Substitutions in a nanobody designed against an Hpt domain protein

The target was an Hpt domain protein from Oceanospirillales.

Target sequence: MLNLESLHEMVGNDPDMVKELLGQFIETTQDDMRNLQDAIAAGNTRDVAGLAHRIKGSCFVVGASQLAEFADLLERDGREDNASRFDDLSSKIAAEFQQVLNAIDKLR

Starting nanobody, numbered sequentially along the chain: EVQLVESGGGLVQAGGSLRLFCAASGFTVDDYLIAWLRQAPGKRREWVALIYGPDITKYADSVKDRFTISRDNAKNTVSLQMNSLKPEDTAIYFCARAGPYGGVLWGQGTQVTVSS

In silico complex, binder last:
């Protein structure tokens, strides 16, 4: 779900930067998820792959490994022009993102 | 084999410049958060600069406007351009990658010495 050990090991001497990176993750991922829904509705599998890639990369900042796995699967499906799981994977991404948000809120 | 290798360290006069390089193997640098950290004698290791995602960069206040982190995906490297160097910048500089499962991959470190 959420694992801040890497972030704390690297940046934990600067608690304000840890907070900033968490905020950046939330803002960026919310934007990417909105754009993801538009790309799915438009049938644009390349944009889906690109947005899933961005979400996956953001997950590594905060150690959201389950969200990263769902994003990885969506990215692979998008690169293969395979829309059959887009609705399912995007729903799983949204649900897991909410769990990550709840975990971040408990830390603030 | 997954590893990070730093290079570019050395001796430089105050006010001078130096460029450090971090070469990655076994993974792609644009998939991860990559940071430079440093450890001065008798001090705790502290972060200096980081890069992740679509070229999002952050800097510690002590190096802001003097240091620039950048990424070369074709060479699979991250670099740190250090300008206006001060004796206080003397340290071992480490390249590090945040892991998705809570680990940190560390390079071996490269010494930077800024003489007055």
């Amino acid at each position: 779900m959420l694992n801040l050990e890497s972030l704390h090991e690297m940046v934990g001497n600067d608690p304000d930067m840890v907070k900033e990176l968490l905020g950046q993750f939330i803002e960026t991922t919310q934007d990417d998820m909105r754009n993801l829904q538009d790309a799915i509705a438009a049938g644009n599998t390349r944009d889906v792959a690109g947005l899933a890639h961005r979400i996956k990369g953001s997950c590594f900042v905060v150690g959201a490994s389950q969200l990263a796995e769902f994003a990885d699967l969506l990215e692979r499906d998008g690169r293969e022009d395979n829309a059959s799981r887009f609705d399912d994977l995007s729903s799983k991404i949204a649900a897991e993102f909410q769990q990550v948000l709840n975990a971040i809120d408990k830390l603030r | 084999e997954v590893q990070l290798v730093e290079s570019g360290g050395g001796l430089v006069q105050a006010g001078g410049s130096l460029r450090l390089f971090c070469a990655a193997s076994g993974f792609t640098v644009d998939d991860y958060l990559i940071a430079w950290l440093r450890q001065a004698p008798g001090k705790r290791r502290e972060w200096v600069a980081l890069i992740y995602g679509p070229d999002i960069t952050k800097y510690a206040d002590s190096v802001k406007d003097r240091f620039t982190i950048s990424r070369d995906n074709a060479k699979n490297t991250v670099s740190l351009q250090m300008n206006s160097l001060k004796p206080e910048d003397t340290a071992i500089y480490f390249c590090a990658r945040a892991g998705p499962y809570g680990g940190v991959l560390w390079g071996q470190g490269t010494q930077v010495t800024v003489s007055s």

All structures were computed, and every effect on binding was judged from the modelled interface rather than measured.

1. Y52F in CDR2 and G103L in CDR3 together left predicted affinity essentially unchanged. Phe52 kept the tyrosine's packing on target Leu21 and Val61 and added Gln24, whereas Leu103 lost the glycine's backbone hydrogen bond to target Ser6. The effects may have been small or may have cancelled. The starting design remained the incumbent.

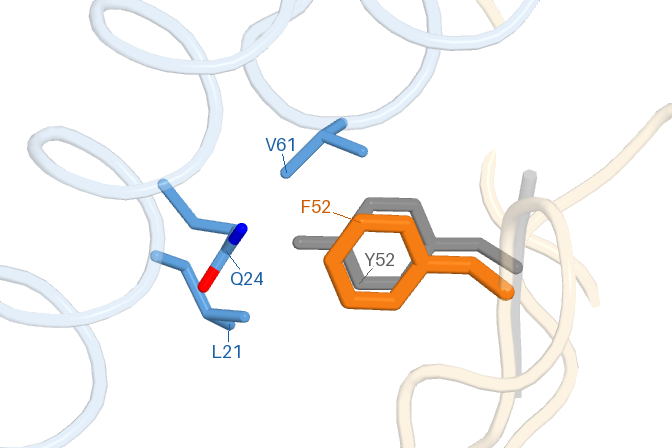
Y52F is shown beside target Leu21, Gln24 and Val61, with the old side chain gray, the new one orange and target residues blue. Dashes in these pictures mark polar contacts in a single prediction; a bond that most other predictions lack is treated as absent in the text.

2. The CDR3 substitutions A96T and P100A made no appreciable difference to predicted binding. Thr96, like alanine, only grazed target Met10, and Ala100 packed on target Phe60 as proline had, suggesting that this contact did not need the ring. Neither substitution was retained.

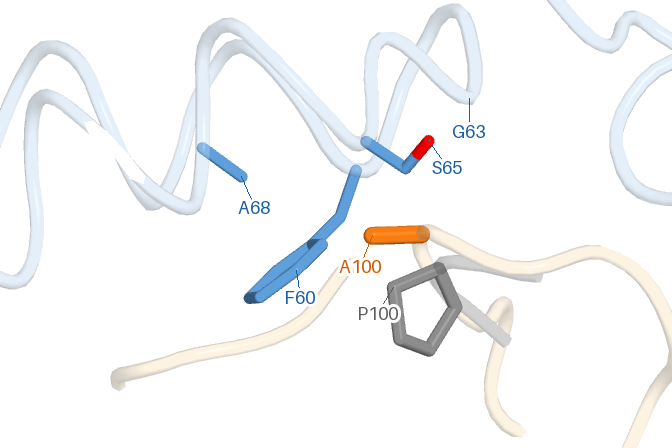
P100A is shown with target Phe60, Gly63, Ser65 and Ala68.

3. G53L, in CDR2, was predicted to improve binding. The glycine had made no persistent contact, whereas leucine packed against target Arg54. Arginine has a hydrocarbon stretch beneath its charged tip, and covering it plausibly supplied the gain. This variant became the incumbent.

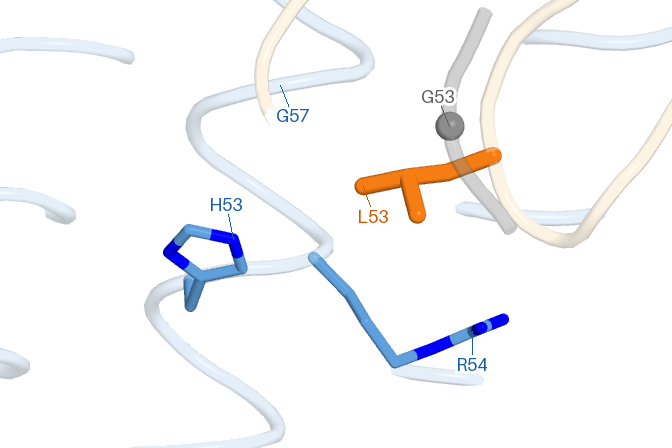
G53L is shown with target His53, Arg54 and Gly57.

4. With P54A in CDR2 and A98I in CDR3, predicted affinity increased. Ala54 gave up most of the proline's contact with target Arg54, but Ile98 extended the alanine's packing on target Met10 to Ser6 and Leu7. Binder Ala35 also reached Met10, while binder Val104 left it. Fuller nonpolar packing at position 98 was a likely cause, although it was not tested alone. Both substitutions were carried forward.

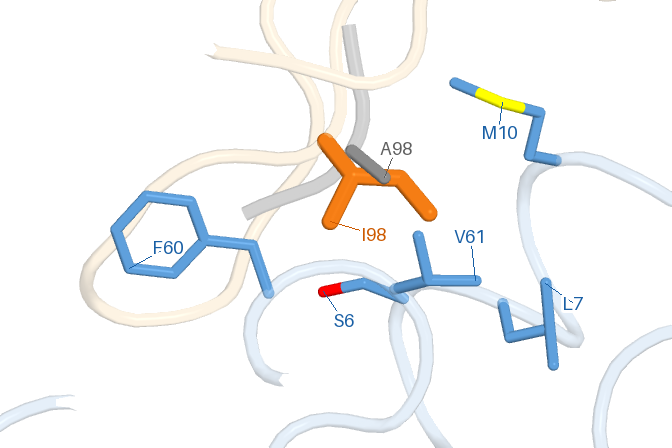
A98I is shown with target Ser6, Leu7, Met10, Phe60 and Val61.

5. The CDR2 reversion L53G, combined with I98P and P100L in CDR3, was predicted to improve binding. Gly53 surrendered the leucine's contacts with target Arg54 and Gly57, but CDR1 engaged that region: binder Asp31 packed on Arg54, Tyr32 packed on Gly57, and Thr28 hydrogen-bonded to target His53. Pro98 kept target Met10 and exchanged Ser6 and Leu7 for Phe60. Leu100 spread beyond Phe60 to target Cys59, Gly63, Ser65 and Ala68, small residues that could admit a branched nonpolar side chain. These gains apparently outweighed the losses, although no single substitution could be credited. The variant became the incumbent.

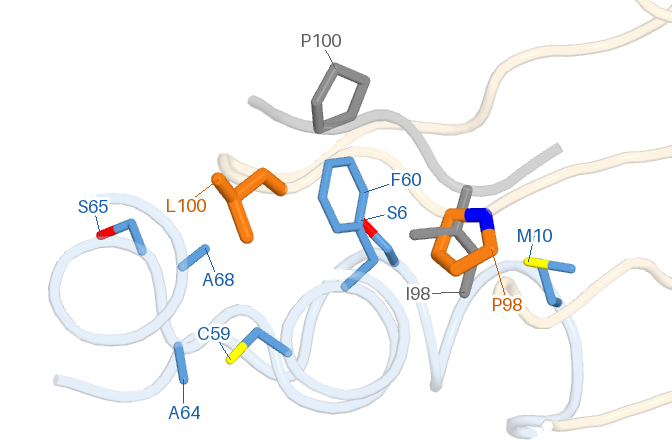
I98P and P100L are shown with target Ser6, Met10, Cys59, Phe60, Ala64, Ser65 and Ala68.

6. Y32S in CDR1, with L100Y and G103N in CDR3, sharply decreased predicted affinity. Ser32 lost the tyrosine's packing on target Gly57 and Phe60, and Asn103 lost the backbone hydrogen bond to target Ser6. Tyr100 preserved the leucine's contacts except target Gly63. Hydrogen bonds to target Glu9, Asp14 and Ser58 also disappeared. Removing the aromatic ring at position 32 was a plausible cause, but was not isolated. The incumbent stood.

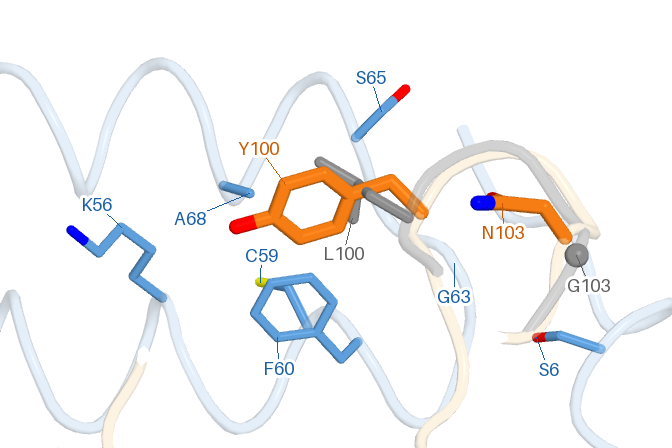
L100Y and G103N are shown with target Ser6, Lys56, Cys59, Phe60, Gly63, Ser65 and Ala68.

7. R97F and G103A, both in CDR3, were predicted to impair binding. Phe97 still packed on target Phe60, and Ala103 kept the backbone bond to target Ser6, so the local contacts did not explain the result. Elsewhere, CDR3 gained backbone hydrogen bonds, but binder Thr28 lost target His53 and binder Leu33 lost target Leu21, hinting at a shift in CDR1. The variant was discarded.

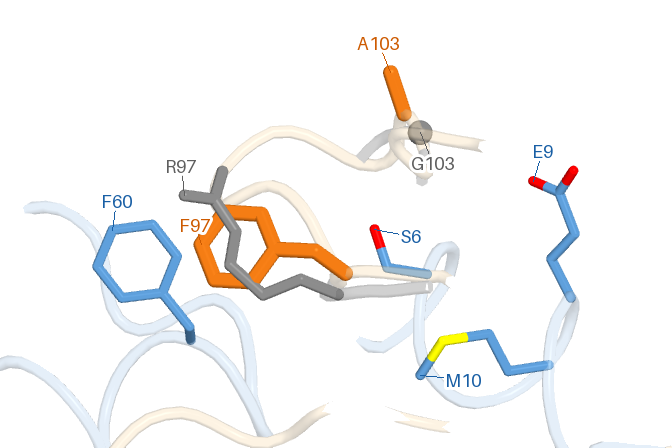
R97F and G103A are shown with target Ser6, Glu9, Met10 and Phe60.

8. Predicted affinity decreased with L50G in CDR2. The leucine had packed on target Leu21, which glycine could not reach. Binder Leu33 also lost Leu21, and the hydrogen bonds from binder Trp47 to target Asp14 and binder Thr28 to target His53 vanished. Leu50 thus appeared to support a hydrophobic cluster that positioned other contacts, and it was kept.

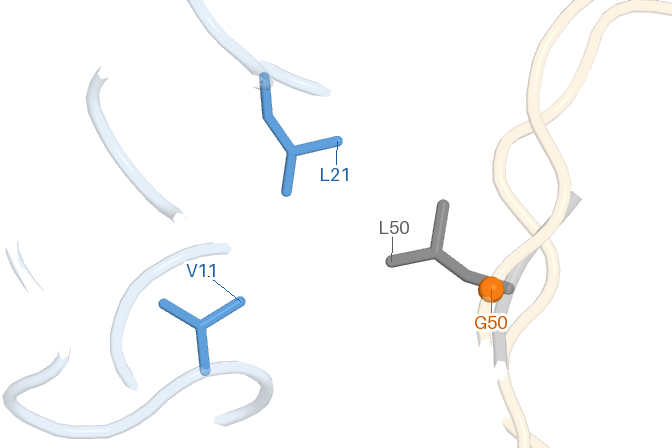
L50G is shown with target Val11 and Leu21.

9. L33I in CDR1 and V104I in CDR3 were together predicted to impair binding. Ile33 kept target Val61 but traded Leu21 for Met10, while Ile104 kept target Glu9 and Met10 but lost Ser6. Hydrogen bonds from binder Tyr52 to target Ser58 and binder Trp106 to Glu9 were also lost. Since the side chains remained nonpolar, shape probably mattered at one or both positions. Neither substitution was adopted.

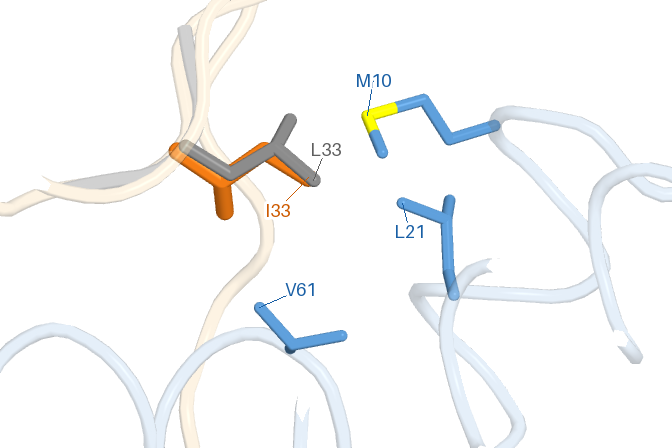
L33I is shown with target Met10, Leu21 and Val61.

10. A96G, in CDR3, left predicted binding about the same. Both alanine and glycine made only marginal contact with target Met10, and packing elsewhere changed little. As with threonine in variant 2, this position seemed to tolerate small side chains. The incumbent was unchanged.

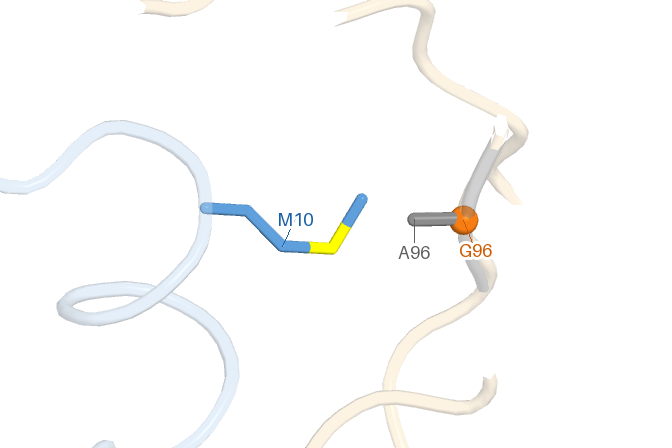
A96G is shown with target Met10.

11. The CDR3 pair P98N and L100P was predicted to impair binding severely. Asn98 kept target Met10 and hydrogen-bonded to target Ser6 and the Phe60 backbone, but lost the proline's packing on Phe60. Pro100 retained only Phe60 and Ser65 from the leucine's patch, and binder Thr28 and Asp31 lost target His53. The new polar bonds apparently could not offset these losses, and the variant was rejected.

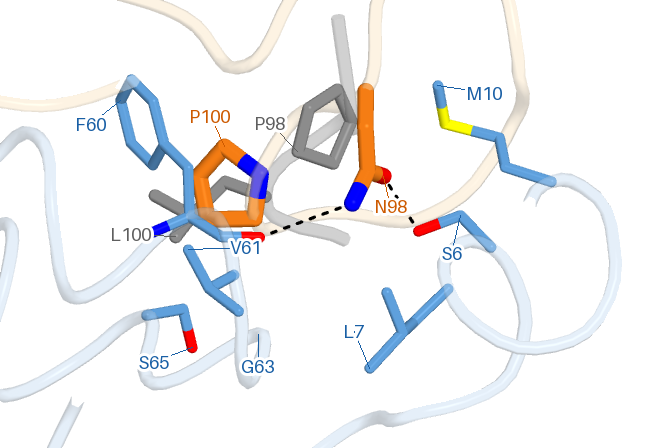
L100P and P98N are shown with target Ser6, Leu7, Met10, Phe60, Val61, Gly63 and Ser65.

12. D31E in CDR1, Y52N in CDR2 and P98L in CDR3 greatly decreased predicted affinity. The nanobody shifted on the target. Glu31 lost the aspartate's hold on target His53 and Arg54. The incumbent's Tyr52 had packed on target Gln24, Phe25, Ser58 and Val61 and hydrogen-bonded to target Thr28 and Ser58, whereas Asn52 reached only Gly57. Leu98 kept target Met10 but exchanged Phe60 for Ser6. With all three loops altered, the cause could not be assigned. The incumbent was retained.

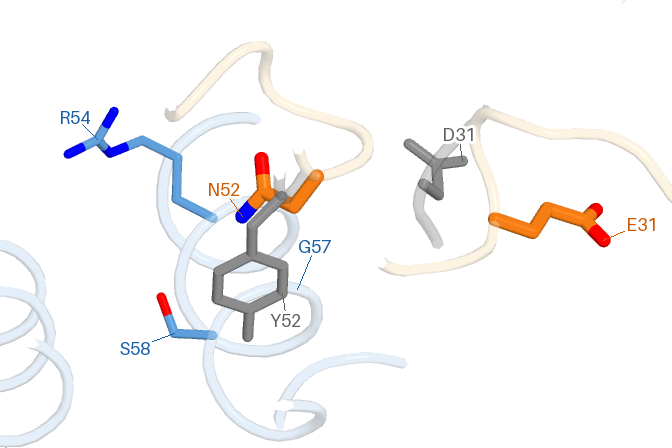
Y52N and D31E are shown with target Arg54, Gly57 and Ser58, the old binder laid onto the new pose.

13. P98N alone, in CDR3, was predicted to impair binding severely. Asparagine hydrogen-bonded to the backbone of target Phe60 but lost the proline's packing on Met10 and Phe60. Binder Thr28 and Asp31 also loosened their hold around target His53 and Arg54. A polar amide probably suited this nonpolar site poorly, and proline may additionally have fixed the loop's shape. This substitution could by itself account for the large decrease in variant 11. Pro98 stayed.

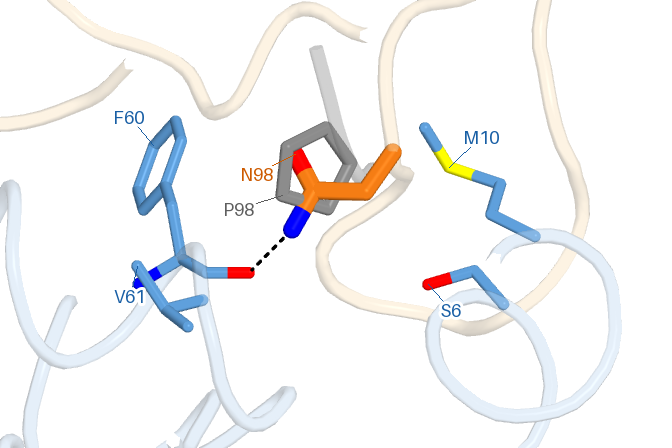
P98N is shown with target Ser6, Met10, Phe60 and Val61.

14. With D30E in CDR1, Y52E in CDR2 and V104K in CDR3, predicted affinity decreased. Position 30 remained at the fringe of target His53. Glu52 packed on target Leu21 and Gln24 but lost the tyrosine's other contacts, including its hydrogen bonds. Lys104 kept target Met10, lost Ser6 and formed a salt bridge with Glu9, while binder Trp106 lost Glu9. The salt bridge may therefore have merely replaced an existing interaction. The variant was set aside.

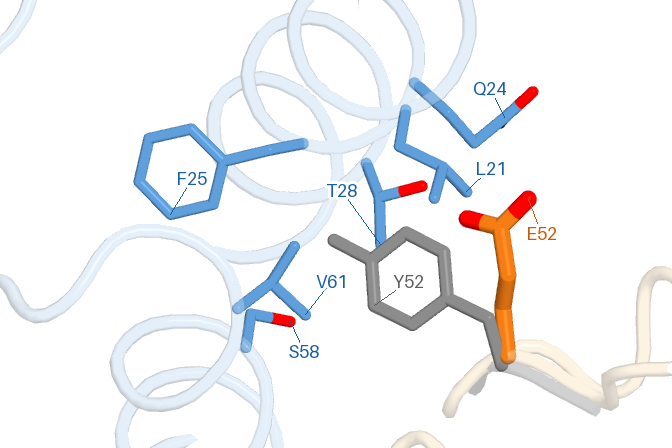
Y52E is shown with target Leu21, Gln24, Phe25, Thr28, Ser58 and Val61.

15. A35K in CDR1, with A96L and V104Y in CDR3, decreased predicted affinity steeply. No reliable binding arrangement emerged, so the new contacts could not be read. All three original side chains lay near target Met10, and enlarging them together may have overcrowded that region. The incumbent stood.

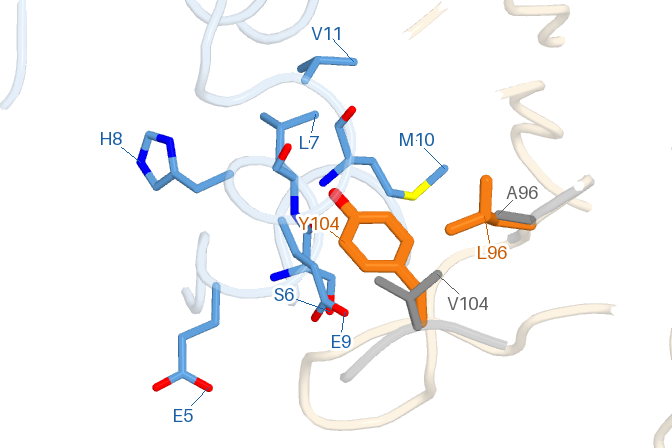
V104Y and A96L are shown with target Glu5 through Val11, the variant laid onto the earlier design's pose.

16. L33F in CDR1, with R97L and Y101S in CDR3, was predicted to impair binding. Phe33 kept target Leu21 and Val61 and added Met10. However, Leu97 lost the arginine's packing on target Phe60, and Ser101 barely reached target Ser65, where tyrosine had packed. Binder Asp31 also lost its hydrogen bond to target His53. These losses may have outweighed the added contact, and the variant was not kept.

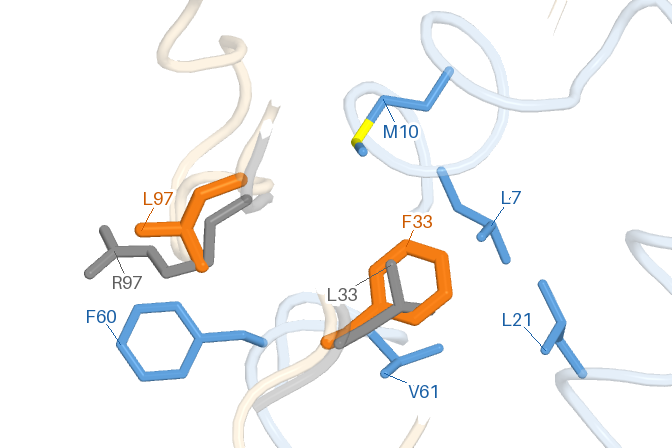
L33F and R97L are shown with target Leu7, Met10, Leu21, Phe60 and Val61.

The best design overall was variant 5, which differed from the start by P54A, A98P and P100L. Its modelled interface was confident, and its predicted affinity was much higher than that of the starting nanobody.

Final sequence: EVQLVESGGGLVQAGGSLRLFCAASGFTVDDYLIAWLRQAPGKRREWVALIYGADITKYADSVKDRFTISRDNAKNTVSLQMNSLKPEDTAIYFCARPGLYGGVLWGQGTQVTVSS

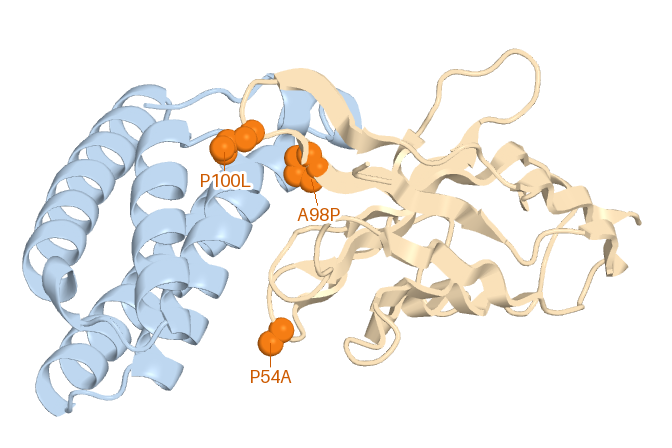
The final complex is shown with the target pale blue, the binder pale orange and side chains that differ from the start as orange spheres.

The predictions favored close nonpolar packing on target Met10, Leu21, Phe60 and Val61. Single substitutions gave the clearest support to binder Leu50 against Leu21 and Pro98 against Met10 and Phe60. Combined substitutions also favored leucine at 33, the long arginine at 97, a compact valine at 104, and leucine at 100 to cover the patch from target Cys59 to Ala68. Aromatic residues appeared to suit binder positions 32 and 52, the former lying on target Gly57 and Phe60, the latter offering both a ring and a hydroxyl near target Phe25 and Ser58.

Around this core, the preferred design held target His53 with binder Thr28 and Asp31, Ser6 with the CDR3 backbone, Glu9 with Trp106, Asp14 with Trp47, and Glu20 with Lys58. The predictions argued against removing the side chain at 50 or placing asparagine at 98 and, less directly, against shrinking 32, replacing the ring at 52 with a smaller polar group, or adding bulk at 35, 96 and 104 together. New hydrogen bonds or salt bridges were not favored where they came at the cost of established packing.